# Substitutions at the interface of a nanobody with a radical SAM domain protein

The target was a radical SAM domain protein from Pseudomonadota.

Target sequence, possibly a single domain: MPQPIALGINTDAYQPIERKFKLTRQLIEVMLETKHPFSLITKNALVERDIDLLAPLAAENLVSVHFSVTSLDPHLSAKLEPRASAPHARLRAMKRLHEAGVPVGVMVAPVIPWINDSELEAVLEAAHDAGASTAGYVLLRLPLEVAPLFRDWLDTHHPDRAAHVMSTIQQLRGGKDYDSQFGTRMRGEGVYADLLNNRFKLARKRLGFNAQNSHWPKLECSRFQKPLPPKKDSPQGSLF

Starting nanobody, numbered sequentially rather than by an antibody scheme: EVQLVESGGGLVQAGGSLRLSCVASGITVSNAYLAWYRQPPGNERDWVATIFGDDTFYADSVKGRFTVSRDNAKNTLYLQMNSLEPEDTATYYCWDEENKIWGQGTLVTVSS

Computed backbone of the complex, before any changes:
Amino acid sequence: MPQPIALGINTDAYQPIERKFKLTRQLIEVMLETKHPFSLITKNALVERDIDLLAPLAAENLVSVHFSVTSLDPHLSAKLEPRASAPHARLRAMKRLHEAGVPVGVMVAPVIPWINDSELEAVLEAAHDAGASTAGYVLLRLPLEVAPLFRDWLDTHHPDRAAHVMSTIQQLRGGKDYDSQFGTRMRGEGVYADLLNNRFKLARKRLGFNAQNSHWPKLECSRFQKPLPPKKDSPQGSLF
Amino acid sequence: EVQLVESGGGLVQAGGSLRLSCVASGITVSNAYLAWYRQPPGNERDWVATIFGDDTFYADSVKGRFTVSRDNAKNTLYLQMNSLEPEDTATYYCWDEENKIWGQGTLVTVSS
């Protein structure tokens, strides 16, 4: 029995060049043909182009889509995520997928102390209004190679907060810029992390997000069909 | 070459109403992703409202009091502000998402 494939975890499946190359669309076509369950997370409204494929997958409980949203402020979002869709374009795409029967969720990711963390509840509420049934968040993670770039970004865009932001991130990880431990990497440790998690739990309960499916819905895995081999007489092979 | 010019700011008493305008040139407002921001004295610029297609979005602090709209014939974005409070005192800016352009702003002062 196959396990659900998670798309967009390492690299967004809907980068700007996807509009021309349509590689993600072709992958979704294979998932539909094989009935393979998958989940998708994206910062790009282009996913709504593929509703024609996602809707039949959703009718068989074979897909869920999460939108990563950091802020409802379009200008802040553009500074944090210059290649992502504007936040209200993401919310509109979420609503359109929901109206087409696709299970949708929101990830507030990353949450950056003193930059966007005050918006946690507002983002969750906006996503719920757009049809999200699941929600999660991720505190900012700073791998060793990106931590200096983030310090430079803070010095450029939020110089008055930069030291406070970095100090708070270090406290979350026991005084380090990066924490590779699995559990603490997702939520962090300490008073700030506990308060943020309590805010999230209260907002999730108030808005009615299902705690049993807090991050990802359970997908149907029993319908998988292996792809047919290419026909011998065909002049072209299939990549899938 | 894209320009946004705000107008309609002024002094108004608490509980009053005011309508701001943002006249655009170099873009067509009918299909644009446009937003209103405000900058209170001595503070950072805060997002207020967005219009994109047929959809509108509002900051929690202004929901139910402010309405964003546009007039395509005049190529103009509006912000109708009702039930004004002293904390609404700010310079108001319009913002074009595609071109990353600000207007020059219009000052709104709400007296208690």

All structures and binding outcomes described here were computed, and none was measured in an experiment.

## CDR1 and CDR2 around target His88

The first mutant of the binder, Tyr33Asn + Thr50Asp + Gly53Asp + Phe57Val, was predicted to bind far more weakly than the starting design. Binder Tyr33, Thr50 and Phe57 had all rested against target His88, the first two also hydrogen-bonding to it, while Gly53 had only grazed target Arg92. The mutant could not be placed reliably on the target. Stripping aromatic rings from around His88 was a plausible cause, although no substitution was tested alone.

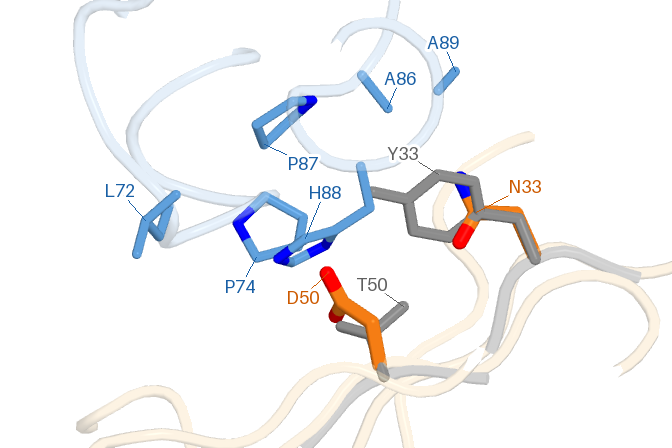
Tyr33Asn and Thr50Asp overlaid on the earlier pose near target Pro74, Ala86 and His88, with old side chains gray, new ones orange and target residues blue. Each close-up shows one of several predicted models, with close polar atoms joined by dashes; the description keeps to bonds found in a majority of the models.

Phe57Tyr + Lys100Asp was expected to reduce affinity sharply. Binder Phe57 had lain against target His88 and Leu91, and Lys100 in CDR3 had made marginal contact with target Ala78. No dependable binding mode emerged, and these old contacts did not explain so large a response to an added hydroxyl and a peripheral charge reversal.

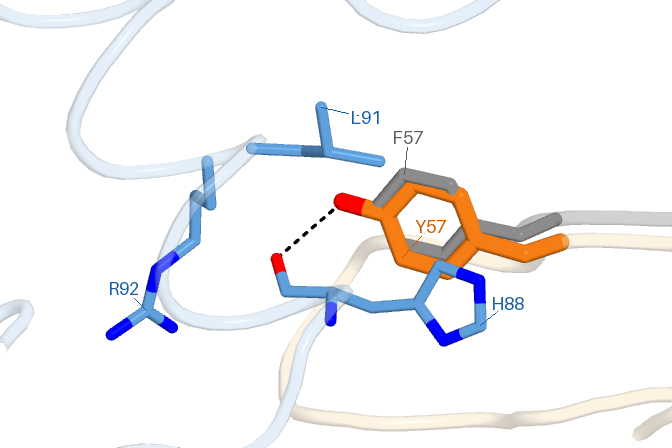
Phe57Tyr beside target His88, Leu91 and Arg92.

Phe52Asp + Phe57Tyr came out far behind in the prediction. The ring of binder Phe52 had covered target Ala89 and Arg92, on the same helix as His88. A short carboxylate would offer that helix much less packing surface, but the modelled complex was too uncertain to confirm this as the cause.

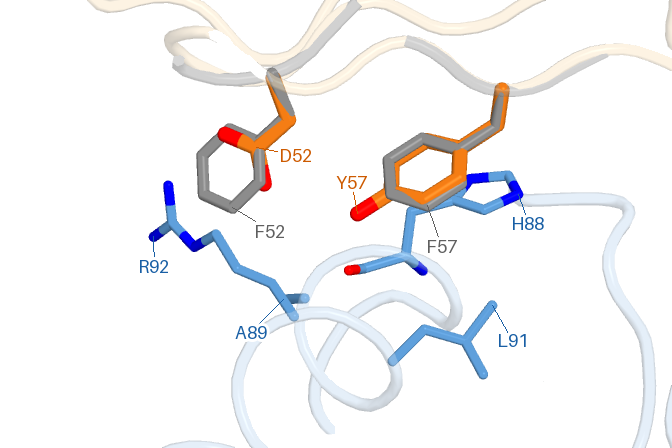
Phe52Asp and Phe57Tyr superimposed on the earlier pose, with target His88, Ala89, Leu91 and Arg92.

The calculation strongly disfavored Tyr33Lys + Phe57Ile. Binder Tyr33 had spanned target Pro74, Ala86 and His88, with hydrogen bonds to both the backbone and the side chain of the histidine. A flexible, charged lysine probably suited this largely nonpolar patch poorly, though the ring at position 57 was also gone and no new contacts could be assigned.

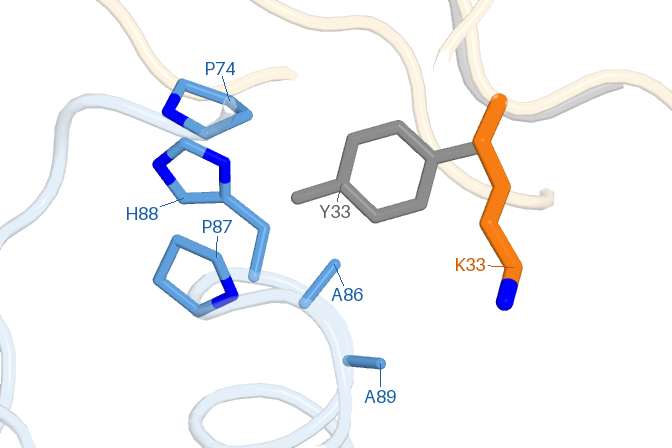
Tyr33Lys set on the earlier pose among target Pro74, Ala86 and His88.

Tyr33Leu + Thr50Phe + Phe52Tyr + Lys100Asn was predicted to be severely damaging. Leucine kept binder position 33 hydrophobic but lacked the flat ring, and phenylalanine replaced the small threonine that had hydrogen-bonded to target His88. Poor shape matching was possible, but the mutant had no credible pose in which to examine it.

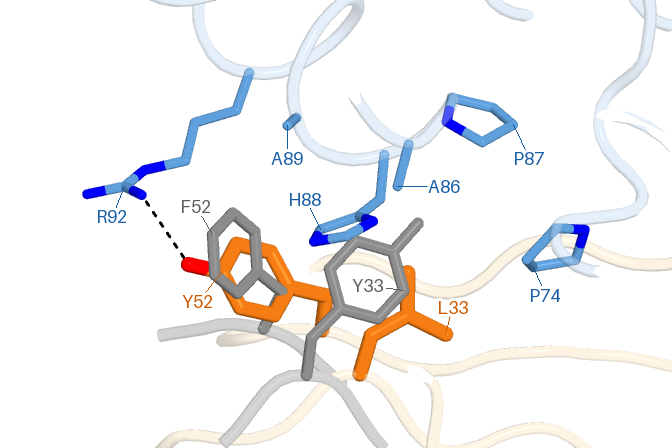
Tyr33Leu and Phe52Tyr with target Pro74, His88, Ala89 and Arg92.

Thr50Val + Asp55Ser was predicted to be tolerated, with no clear gain, so the starting design was retained. Binder Val50, similar in shape to threonine, still touched target His88 without the hydrogen bond. Asp55 had been at the limit of contact with target Arg92 and Lys95, whereas Ser55 packed against Arg92, and binder Lys100 settled onto target Ala78. The hydrogen bond from position 50 therefore appeared dispensable, or was offset by the new packing.

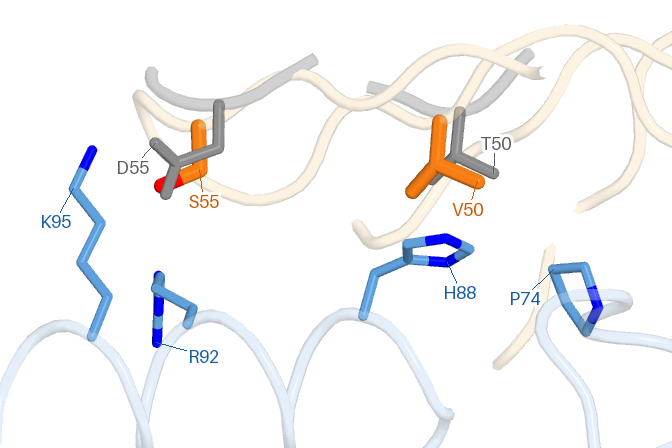
Thr50Val and Asp55Ser with target Pro74, His88, Arg92 and Lys95.

## Aromatic contacts from target Pro74 to Leu91

Tyr33Arg + Trp95Tyr was expected to reduce affinity greatly. Binder Trp95 had lain against target His75, next to the Pro74 contacted by binder Tyr33. The mutant exchanged one ring for a charged chain and shrank the other, which may have undermined packing on this helix. Its position on the target was unresolved.

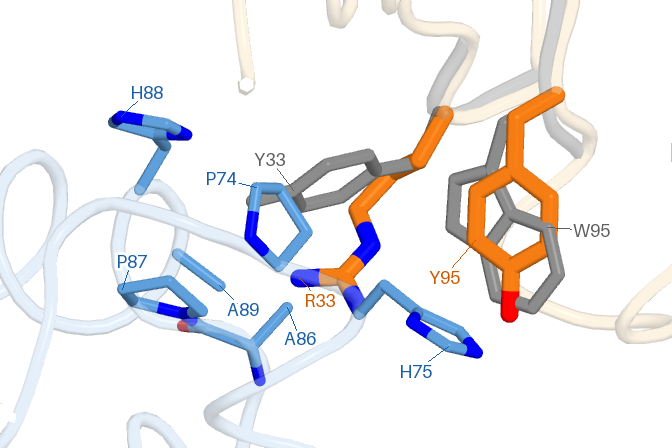
Tyr33Arg and Trp95Tyr overlaid on the earlier pose near target Pro74, His75 and His88.

Phe57Tyr + Glu98Lys was predicted to bind far more tightly and became the best design so far. Binder Tyr57 met target His88 and Leu91 just as phenylalanine had, and position 98 made no persistent contact before or after. Elsewhere, binder Tyr33 gained packing with target Ala89, and binder Lys100 with target Ala78. These modest changes did not readily explain the size of the gain. Because Phe57Tyr had also appeared in two strongly disfavored mutants, its partner substitution evidently mattered, perhaps here by making CDR3 less negative.

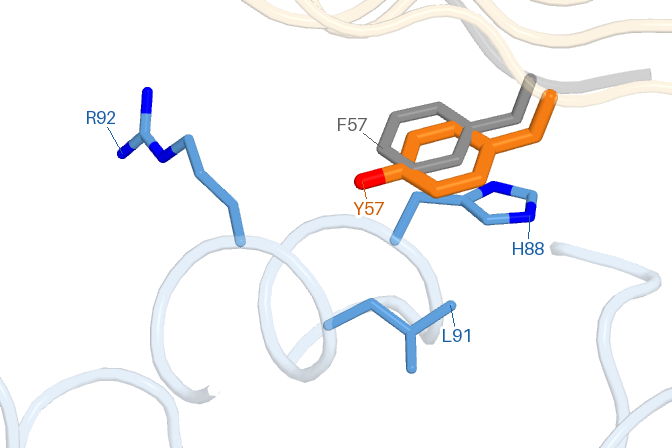
Phe57Tyr and the neighboring target residues His88, Leu91 and Arg92.

Built on this new design, Tyr33Asp + Tyr57Phe + Trp95Tyr + Lys100Arg came out behind in the prediction. Binder Asp33 kept none of the tyrosine's contacts, Phe57 held target His88 but lost Leu91, and Arg100 only brushed target Ala78 and Pro82. Binder Tyr95 still reached target His75. The hydrogen bond from binder Thr50 to His88 disappeared, as did a salt bridge from binder Asp55 to target Lys95. Lost packing at position 33 was a likely contributor among these changes.

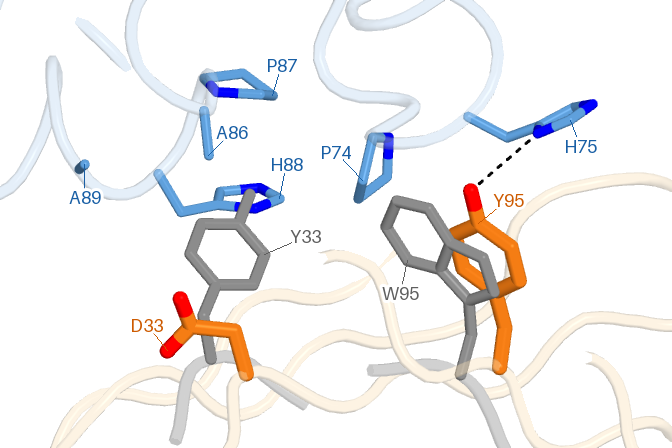
Tyr33Asp and Trp95Tyr with target Pro74, His75, Ala86 and His88.

Tyr33Phe + Glu97Lys was heavily disfavored by the calculation. Both original binder residues had touched target Ala86. Phenylalanine preserved the ring but gave up the hydrogen bonds to target His88, while lysine reversed the charge at position 97. With no trustworthy structure and no single-substitution mutant, the two effects could not be separated.

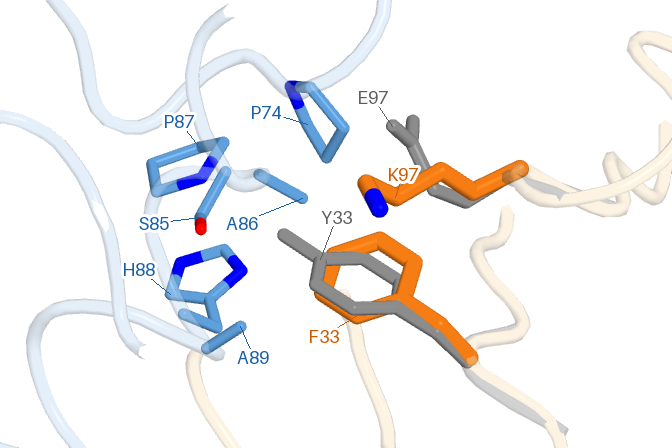
Tyr33Phe and Glu97Lys placed on the earlier pose beside target Pro74, Ala86 and His88.

Much weaker binding was predicted for Tyr33Arg + Thr50Asp + Phe52Gly + Tyr57Leu. The substitutions removed the binder's CDR1 and CDR2 rings from target His88, Ala89, Leu91 and Arg92, and put charges at positions that had flanked the histidine. No convincing complex was obtained, consistent with a need for aromatic surface along this helix.

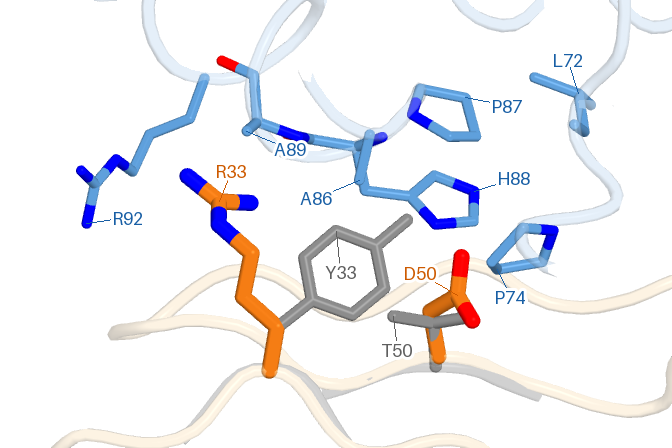
Tyr33Arg and Thr50Asp superimposed on the earlier pose, with target Pro74, Ala86, His88 and Arg92.

Asp55Phe + Tyr57Lys was also predicted to be highly damaging. It eliminated the carboxylate that had paired with target Lys95 and the ring that had rested on target His88 and Leu91. The resulting CDR2 was more positive and may have been repelled by target Arg92 and Lys95, although its placement remained uncertain.

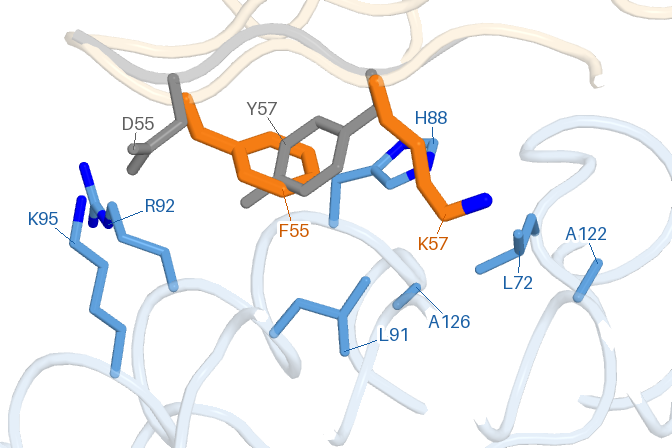
Asp55Phe and Tyr57Lys overlaid on the earlier pose near target His88, Leu91, Arg92 and Lys95.

## CDR3 and the target loop around Ala86

Thr50Ile + Glu97Ile fell far behind the best design so far in the prediction. Binder Thr50 had hydrogen-bonded to target His88, and Glu97 had leaned on target Ala86. The earlier tolerance of the Val50 mutant suggested that the lost bond was not the whole explanation. Extra bulk at position 50 or a branched nonpolar residue at 97 might have interfered, but no reliable pose was available.

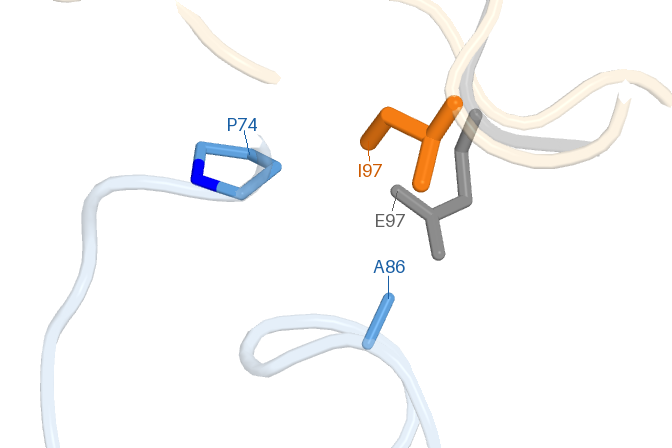
Glu97Ile set on the earlier pose next to target Pro74 and Ala86.

Tyr57Gln + Glu97Ser was expected to reduce affinity substantially. Smaller polar side chains replaced the binder's ring against target His88 and Leu91 and its glutamate against target Ala86. The new contacts could not be determined, but the result fitted a pattern: every mutant with a nonaromatic residue at position 57 was strongly disfavored.

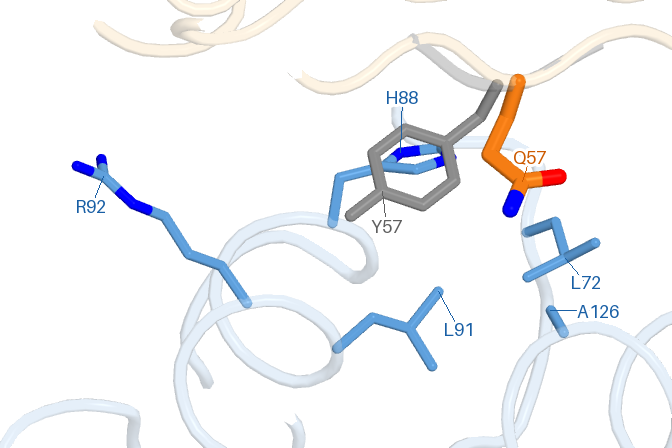
Tyr57Gln with target Leu72, His88, Leu91 and Arg92.

Glu97Arg + Lys100Asp was expected to enhance affinity and was carried forward together with Tyr57 and Lys98. Binder Arg97 kept the contact with target Ala86 and added a hydrogen bond to the backbone of target Ala84. Arginine's reach and hydrogen-bond donors generally suit the exposed carbonyls of a loop, which may have helped here. Binder Asp100 gave up the packing on target Ala78 and only skimmed His75.

Elsewhere, binder Tyr57 gained a hydrogen bond to the backbone of target His88, while Tyr33 lost target Ala89 and Asp55 lost its salt bridge to target Lys95. Lys100Asp had earlier been part of a strongly disfavored mutant, so that result had been a poor guide to its use in another combination.

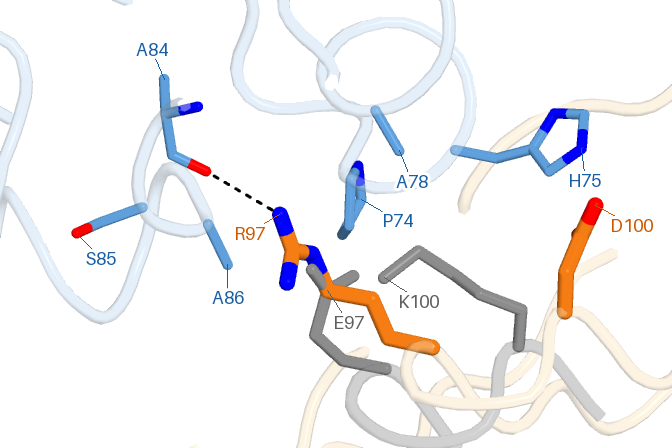
Glu97Arg and Lys100Asp with target His75, Ala78, Ala84 and Ala86.

## The target's Pro74 patch and Arg92 edge

Tyr33Phe + Phe52Asp + Tyr57Phe + Asn99Tyr was favored by the calculation and became the best design so far. Binder Phe33 remained on target Pro74 and Ala86 but no longer engaged His88. Binder Asp52 and Tyr99 had no lasting contacts, and Phe57 now covered target His88, Ala89 and Arg92, taking over the surface vacated by Phe52. In CDR3, Trp95 and Arg97 both reached target Ala78, and Arg97 hydrogen-bonded to the backbone of target Pro82.

In the binder's framework, Glu44 lost a salt bridge to target Arg161, and Trp47 lost target Leu72 and Asp73. The gain thus seemed to reflect a shifted binding mode and could not be credited to one substitution. Tyr33Phe and Phe52Asp had each appeared in a strongly disfavored mutant, again suggesting that the surrounding sequence mattered.

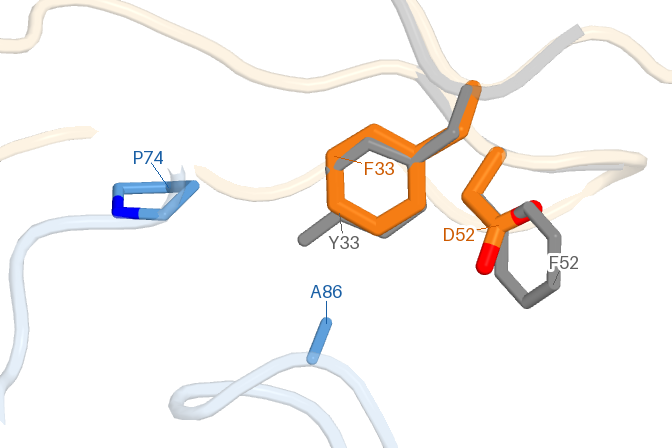
Tyr33Phe and Phe52Asp with target Pro74 and Ala86, the previous binder being overlaid on the new pose.

Phe33Tyr + Asp55Leu was predicted to bind more weakly and was not retained. Binder Tyr33 touched target Pro74 and Ala86 without recovering its hydrogen bonds to His88. Binder Asp55 had by now formed a salt bridge with target Arg92, which leucine replaced with packing alone. Binder Phe57 lost target Ala89 and Arg97 lost its bond to target Pro82, although Glu44 regained target Arg161. Removing the charge pair at Arg92 was a plausible cause, but it was not isolated.

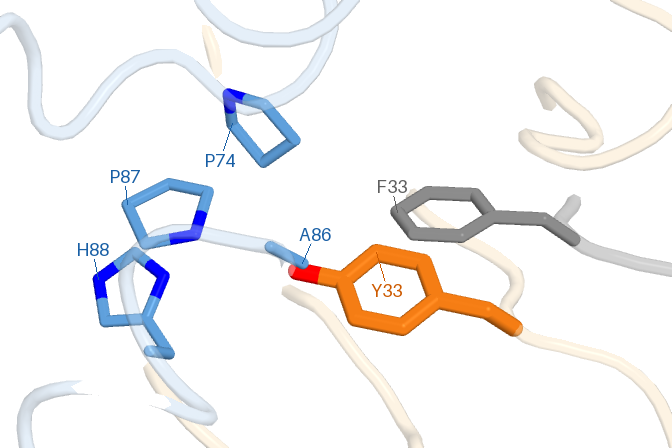
Phe33Tyr among target Pro74, Ala86, Pro87 and His88.

## The whole interface

The best design overall carried Tyr33Phe + Phe52Asp + Glu97Arg + Glu98Lys + Asn99Tyr + Lys100Asp, with position 57 restored to phenylalanine. It was predicted to bind far more tightly than the starting nanobody, and its interface was modelled with confidence.

Final sequence: EVQLVESGGGLVQAGGSLRLSCVASGITVSNAFLAWYRQPPGNERDWVATIDGDDTFYADSVKGRFTVSRDNAKNTLYLQMNSLEPEDTATYYCWDRKYDIWGQGTLVTVSS

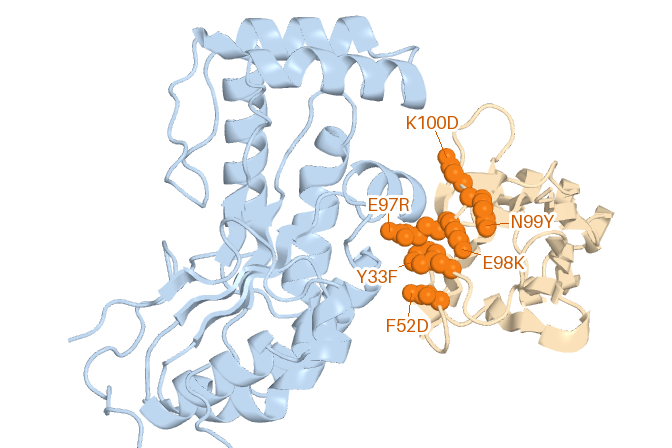
The final complex, with the target pale blue, the binder pale orange and the side chains that differ from the start shown as orange spheres.

The predictions favored an aromatic binder surface over the target helices bearing Pro74 and His88. This meant phenylalanine or tyrosine at binder position 33, against target Pro74 and Ala86, and at position 57, against target His88 and its neighbors. Binder Trp95 covered target Pro74, His75 and Ala78. The framework contributed Trp47 against Pro74 and His88, Trp102 against His75, and Tyr37 with hydrogen bonds to target Asp73 and the His75 backbone, although these three were never varied.

Around this core, the calculation favored a design with arginine at binder position 97 reaching the target's loop backbone, aspartate at 55 pairing with target Arg92, and aspartate at 100 hydrogen-bonding to target His75. Binder Lys98 accompanied the largest predicted gain without a steady contact, and the ring at position 52 could be spared when Phe57 covered its site.

The predictions argued against nonaromatic residues at binder positions 33 and 57, bulky or charged residues at 50, and large hydrophobic residues at 55. Mutants with lysine, isoleucine or serine at 97 were also disfavored. Because every mutant combined substitutions, these preferences were inferences from combinations and may not hold in a different sequence.